The target is a tail fiber assembly protein, or possibly one domain of it.

Target sequence: MKWNGDMWVDDPDAQRAKLVADATQHKTDLLNLADYKISILQDAVTYNLATDEESSMLESWRKFRVLVNRINENDPQNIIWPESPE

Starting nanobody (VHH), numbered sequentially along the chain: QVQLVESGGGLVQAGGSLRLSCTASGRTLSIGAMAWFRQAPGKERDRVSAIYWYSDITWYHDSVKGRFTISRDNAKNTVYLQMNSLKPEDTAVYYCAASRRSDIDDDDAYTYWGQGTQVTVSS

Folding the sequences together gives this model.
């Protein structure tokens, strides 16, 4: 809503700015989650403690992080969120 | 990989209220939008309301504006549809739907669907 000098009207620029801000926050949250999951799985691989399932999950989280990082949050209505590994 | 379960449907007199709930499970981090659709016998399935999953921006079909309210609780992976001032023409099966896209306006993008819940509004 914006003031036009007489009454409040819809503000499509403000609505778009909110969608961009909210998409940016969600992208950041997903990247932080992926970083956390990867760090734990990488430690298991690094010390030869990883199961085959953990090694596969590491690959899946790394692919997810690449895809999330490529999201253009400035075009929020065209985002396709990648399928998470879990 | 997303499962949706609706609840809260039933029989109500005109002028009454119902609250529908839809709980998502599975790979819910990939949800970009959720919506309520409805389909009456012999009619096309129509989007009634929609919400971005990570934002409070909503959309309503003109036939329900001012009467229906969509909301979300991401901690519970749940969206709600509060339906007030119900009319007989609101009688339909209501479906919860989800999309990986952050575009609430593209009906074809909603690829995850619940089983539906019947809402019947009597005169």
């Amino acid at each position: 809503m914006k003031w036009n000098g007489d009454m409040w009207v819809d503000d499509p620029d403000a609505q778009r700015a909110k969608l961009v801000a909210d998409a940016t926050q969600h992208k950041t949250d997903l990247l932080n989650l992926a970083d956390y999951k990867i760090s734990i799985l990488q430690d298991a691989v690094t010390y030869n403690l990883a199961t085959d399932e953990e090694s596969s999950m590491l690959e899946s989280w790394r692919k997810f992080r690449v895809l999330v990082n490529r999201i253009n949050e400035n075009d929020p209505q065209n985002i396709i969120w990648p399928e998470s590994p879990e | 990989q997303v499962q949706l379960v609706e609840s809260g449907g039933g029989l109500v007199q005109a002028g009454g209220s119902l609250r529908l709930s839809c709980t998502a499970s599975g790979r819910t981090l990939s949800i970009g939008a959720m919506a309520w659709f409805r389909q009456a016998p012999g009619k096309e399935r129509d989007r009634v309301s929609a919400i971005y999953w990570y934002s409070d921006i909503t959309w309503y079909h003109d036939s329900v504006k001012g009467r229906f309210t969509i909301s979300r609780d991401n901690a519970k992976n749940t969206v709600y549809l509060q339906m007030n001032s119900l009319k007989p023409e609101d009688t339909a099966v209501y479906y919860c739907a989800a999309s990986r896209r952050s575009d609430i306006d593209d009906d074809d993008a909603y690829t995850y669907w619940g089983q539906g819940t019947q809402v019947t509004v009597s005169s």

All structures and binding effects described here are computed, with none measured in an experiment.

Glutamate in place of the binder's Arg27 (CDR1), together with arginine in place of Ser102 (CDR3), is predicted to be severely damaging. No reliable bound arrangement emerges. Originally, Arg27 lies against target Glu83 and Glu86 and hydrogen-bonds to the Ser84 backbone, while Ser102 hydrogen-bonds to target Ile79 and Trp81. Charge repulsion at 27 and crowding at 102 are both plausible, but their effects cannot be separated. The starting design remains the current lead.

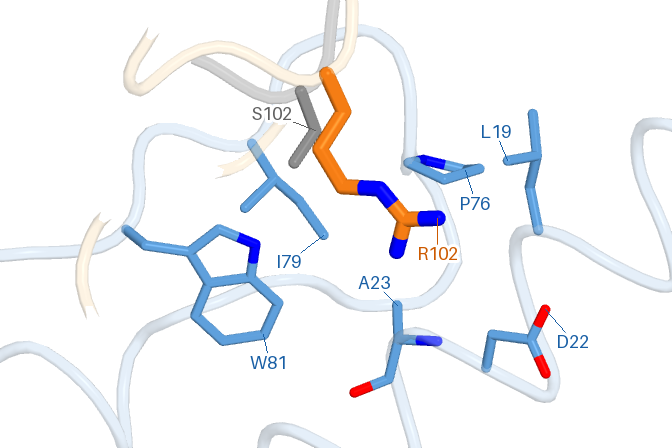
Arginine in place of Ser102 near target Pro76, Ile79 and Trp81, with the old side chain gray, the new one orange and target residues blue. Only one of the repeated predictions is pictured each time, with dashes for its possible hydrogen bonds; the text counts only contacts that most of the models share.

Phenylalanine in place of Tyr54 (CDR2) leaves the modelled interface about as good as before. The ring still meets target Asp22, Ala23, His26 and Trp81, and now also Leu19. The tyrosine hydroxyl therefore seems dispensable. The current lead keeps Tyr54.

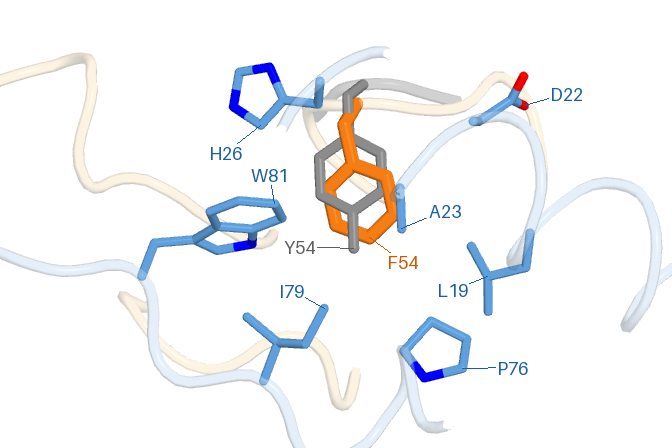
Phenylalanine in place of Tyr54, with target Leu19, Asp22, Ala23, His26 and Trp81.

With leucine in place of Ser102, the modelled interface improves. The hydrogen bond to target Trp81 disappears, but the backbone bond to Ile79 survives and leucine settles against Pro76 and Ile79. This nonpolar patch appears to suit an aliphatic side chain. Elsewhere, binder Arg100 and Tyr112 engage target Glu83 as Arg27 leaves it, the Leu29 backbone bonds to target His26, and Tyr54 loses Asp22 and Ala23. This variant becomes the current lead.

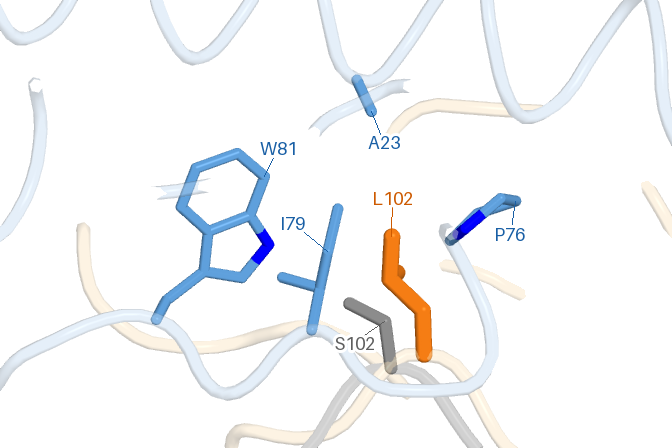
Leucine in place of Ser102, with target Ala23, Pro76, Ile79 and Trp81.

Phenylalanine in place of Arg27 and threonine in place of Ser55 (CDR2) together give a predicted gain. Phe27 gives up the bond to the target's Ser84 backbone and the contact with Glu86, resting instead against Phe64, Glu83, Ser84 and Pro85. Thr55 keeps serine's hydrogen bond to target Asp22 and adds contact with Lys18 and Leu19. Extra nonpolar burial at either site could be responsible, so neither mutation can be credited alone. Both are carried forward.

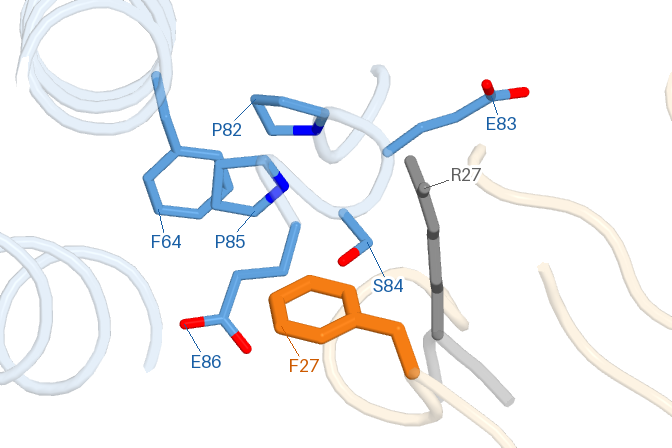
Phenylalanine in place of Arg27, with target Phe64 and the stretch from Pro82 to Glu86.

Isoleucine in place of Phe27 is predicted to impair binding. It touches target Ser84 and Glu86 but loses Phe64, Glu83 and Pro85, and the binder's Gln1 and Leu29 also shed contacts. Hydrophobicity alone is evidently insufficient, perhaps because the short, branched side chain cannot reach as far as the ring. Phe27 stays.

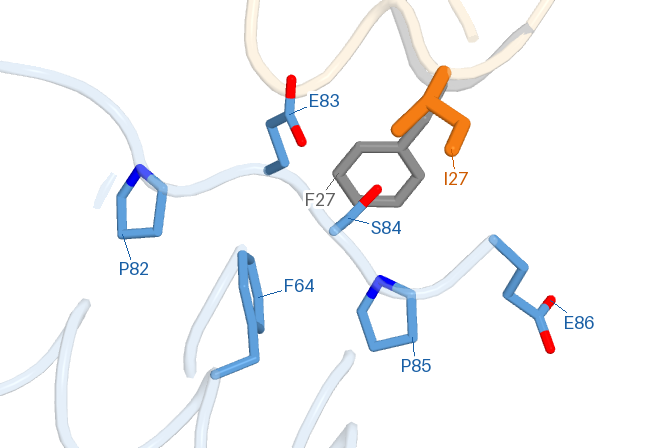
Isoleucine in place of Phe27, with target Phe64, Ser84, Pro85 and Glu86.

Serine in place of Arg101 (CDR3) is predicted to be advantageous. Arginine lies against target Ile80, whereas serine only grazes Ile79 and Ile80. Binder Phe27 also loses target Glu83, and Tyr54 loses a hydrogen bond to target His26. These contacts do not explain the gain, although removing a long, charged side chain from beside a nonpolar residue might help. Ser101 joins the current lead.

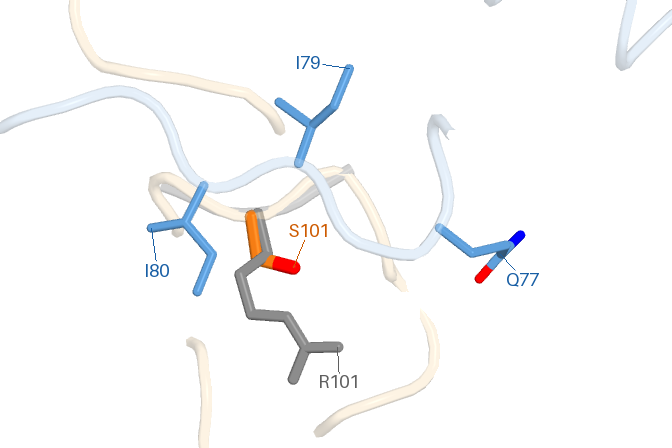
Serine in place of Arg101, with target Gln77, Ile79 and Ile80.

Histidine in place of Tyr54 is predicted to be tolerated, with no clear gain. Tyrosine in the current lead leans on target His26, and histidine preserves that contact while adding a hydrogen bond to it. As with phenylalanine, a different flat ring seems to serve equally well. The mutation is not adopted.

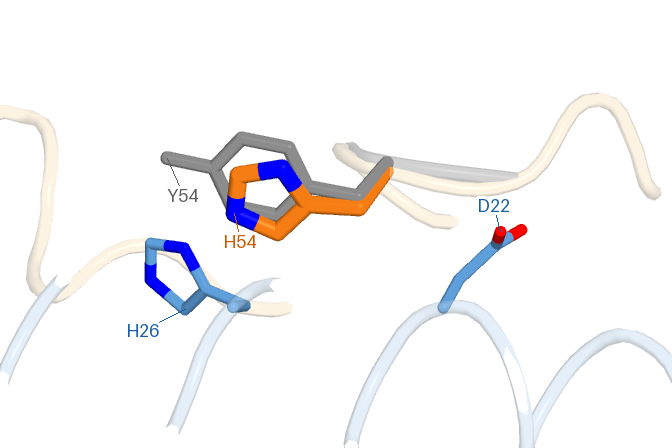
Histidine in place of Tyr54, with target Asp22 and His26.

Glutamate in place of Leu29 (CDR1) makes little difference to predicted binding. Both residues contact target His26 and Leu30 and bond to His26 through their own backbone. That bond needs no particular side chain, and glutamate's methylene groups may stand in for part of leucine. New contacts from binder Phe27 to target Leu33 and Glu83 bring no net benefit, and Leu29 is retained.

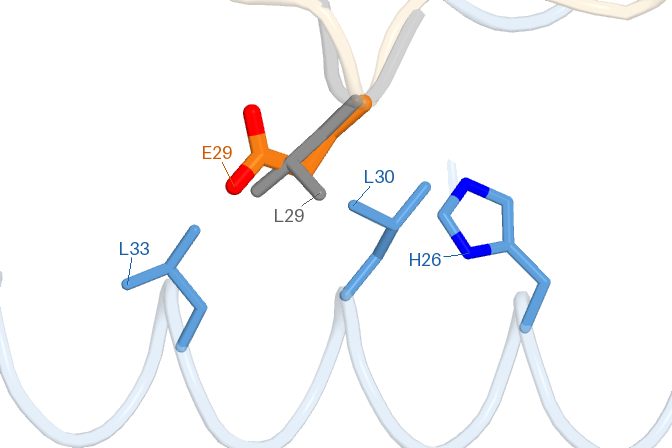
Glutamate in place of Leu29, with target His26, Leu30 and Leu33.

The modelled interface deteriorates with asparagine in place of Asp56 (CDR2). Aspartate only brushes target Lys18, and asparagine has no persistent contact with the target. So marginal a contact explains little, but the negative charge may attract the lysine at a distance or help shape the loop. The current lead keeps Asp56.

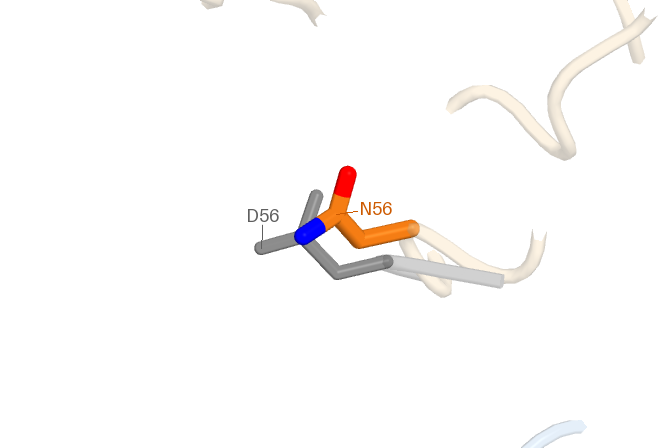
Asparagine in place of Asp56, with no target residue near enough to be drawn.

Phenylalanine in place of Leu102 brings a large predicted loss. The ring still touches target Pro76 and reaches Leu19, Ala23 and Trp81, but it loses both the side-chain contact and the backbone hydrogen bond with Ile79. A likely reading is that the bulkier group fits only by pulling CDR3 away from the target loop. Leu102 is kept.

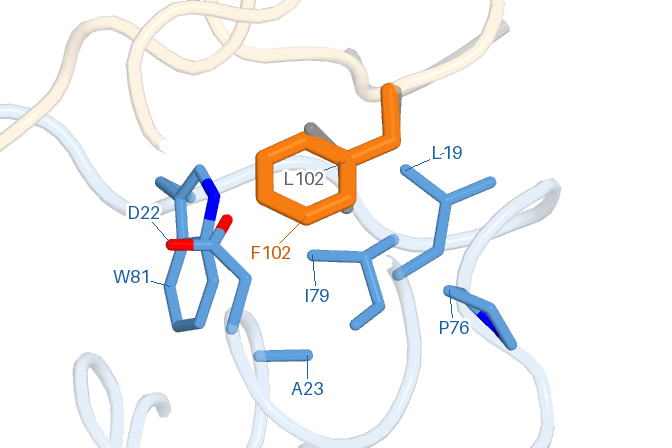
Phenylalanine in place of Leu102, with target Leu19, Ala23, Pro76, Ile79 and Trp81.

Threonine in place of Leu102, combined with glycine in place of Asp103, is predicted to impair binding greatly. Thr102 keeps the backbone bond to target Ile79, touches Gln77 and hydrogen-bonds to the main chain at Pro76, Asn78 and Ile79, but leucine's nonpolar contacts with Pro76 and Ile79 are gone. Position 103 only skims target Gln77 in either form. Lost hydrophobic burial, a more flexible loop or both may outweigh the added hydrogen bonds. Neither mutation is adopted.

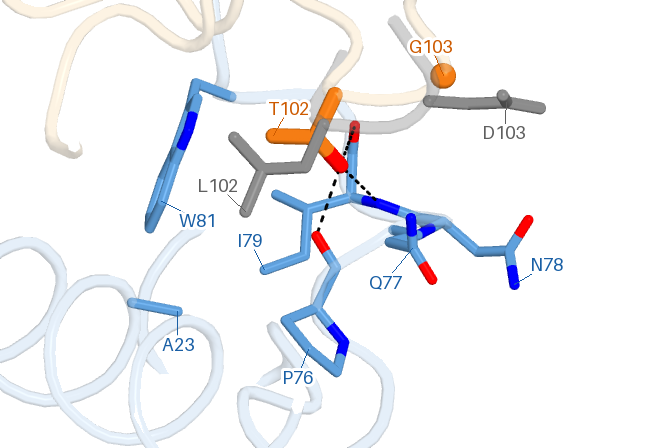
Threonine in place of Leu102 and glycine in place of Asp103, with target Pro76, Gln77, Asn78 and Ile79.

With threonine in place of Ser30 and leucine in place of Gly32, both in CDR1, the modelled interface deteriorates sharply. The variant has no dependable binding position. In the current lead, Ser30 hydrogen-bonds to the backbone of target Pro82, and Gly32 sits at the edge of Trp81. There may be too little room for larger residues, though the fault could lie with either mutation. Both are discarded.

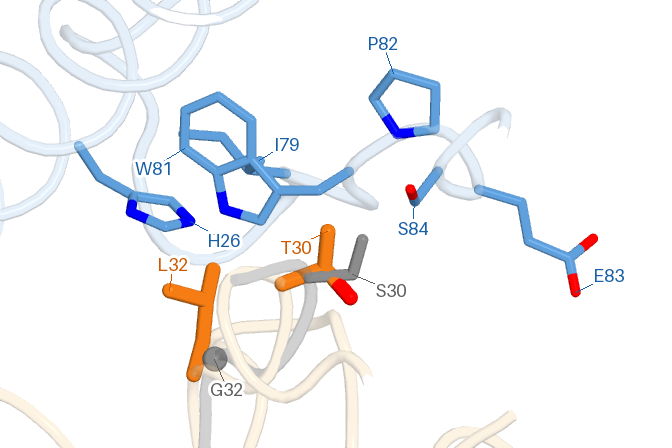
Threonine in place of Ser30 and leucine in place of Gly32, with target His26, Trp81, Pro82 and Ser84.

Arginine in place of Phe27, restoring the starting residue, is predicted to be roughly neutral. Contacts with target Phe64 and Pro85 give way to a hydrogen bond with the Ser84 backbone and contact with Glu86. The site thus appears to accept either aromatic packing or a long, cationic hydrogen-bond donor, while isoleucine offers neither. This also hints that Thr55 contributed to the earlier paired gain, although the background now includes Ser101. Phe27 remains in the current lead.

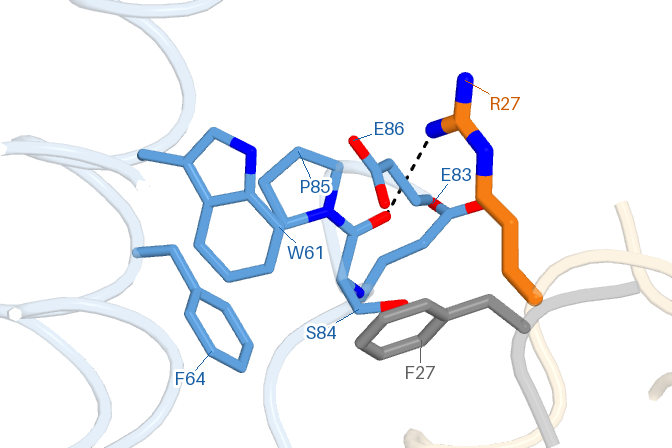
Arginine in place of Phe27, with target Phe64, Ser84, Pro85 and Glu86.

A predicted loss follows from glutamine in place of Arg100 (CDR3). Glutamine preserves the hydrogen bonds to the target's Trp81 backbone but loses arginine's close contact with Ile80, Trp81 and Glu83. Those bonds alone seem insufficient, and arginine's length and its positive charge near Glu83 probably both matter. Arg100 is retained.

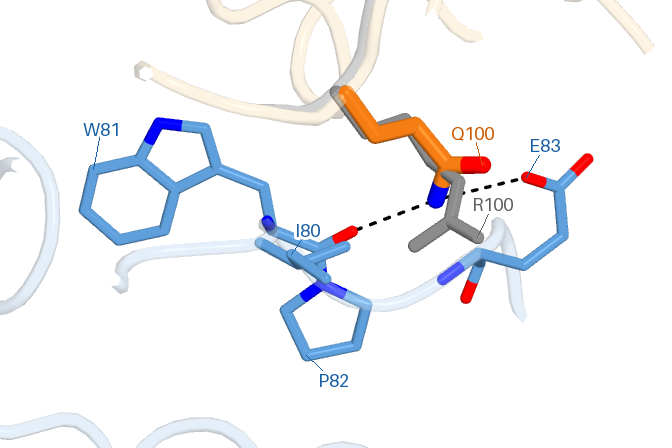
Glutamine in place of Arg100, with target Ile80, Trp81, Pro82 and Glu83.

Threonine in place of Arg100 is predicted to be highly damaging. Only the backbone-to-backbone bond with target Trp81 persists. Threonine loses the same packing as glutamine and also the additional bond to the Trp81 backbone, consistent with a larger penalty for a shorter side chain. The current lead is unchanged.

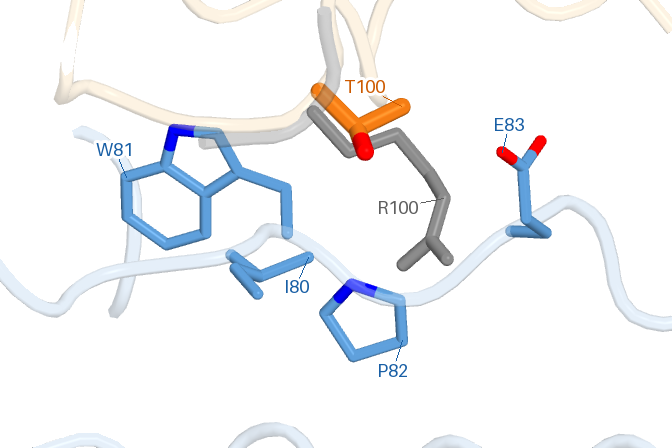
Threonine in place of Arg100, with target Ile80, Trp81, Pro82 and Glu83.

Arginine in place of Tyr52 (CDR2) causes a large predicted loss. Tyrosine rests against target Leu19, whereas the arginine variant yields no trustworthy complex from which to read contacts. A flexible, charged side chain is probably a poor substitute for a ring on this nonpolar helix surface. Tyr52 stays.

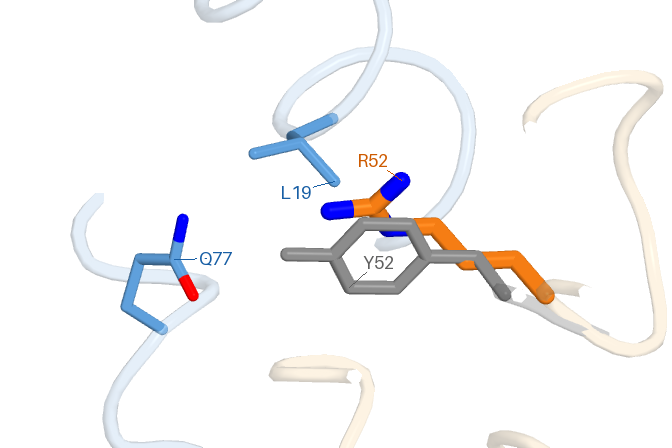
Arginine in place of Tyr52, with target Leu19 and Gln77.

The best design overall carries phenylalanine in place of Arg27, threonine in place of Ser55, serine in place of Arg101 and leucine in place of Ser102. Its interface is modelled with confidence and is predicted to be much better than that of the starting nanobody.

Final sequence: QVQLVESGGGLVQAGGSLRLSCTASGFTLSIGAMAWFRQAPGKERDRVSAIYWYTDITWYHDSVKGRFTISRDNAKNTVYLQMNSLKPEDTAVYYCAASRSLDIDDDDAYTYWGQGTQVTVSS

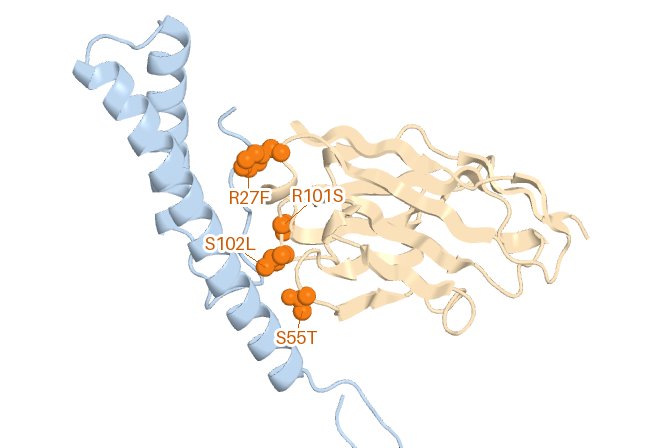
The whole final complex, with the target pale blue, the binder pale orange and side chains that differ from the start as orange spheres.

The predictions favor a binder that holds both the target helix from Gln15 to Leu30 and the loop from Pro76 to Pro85. Along the loop, CDR3 makes backbone bonds to target Ile79 and Trp81. It does best with a long, positive arginine at 100 against Ile80, Trp81 and Glu83, a small serine at 101, and a medium-sized aliphatic leucine at 102 against Pro76 and Ile79. Binder Tyr112 also bonds to Glu83, while position 27 can use either phenylalanine or arginine near target Ser84.

Along the helix, the favored binder places Tyr52 and Ile57 against target Leu19, a hydroxyl at 55 toward Asp22, and aspartate at 56 near Lys18. Beside target His26 there is more freedom, with any of the tested aromatic rings accepted at 54 and either leucine or glutamate at 29.

The predictions argue against isoleucine at 27, arginine at 52, asparagine at 56, shorter neutral residues at 100 and phenylalanine at 102. They also disfavor three combinations whose members were not tested singly: Glu27 with Arg102, Thr102 with Gly103, and Thr30 with Leu32. Added hydrogen bonds are no guarantee of a predicted gain on this target, especially when they come at the expense of close packing.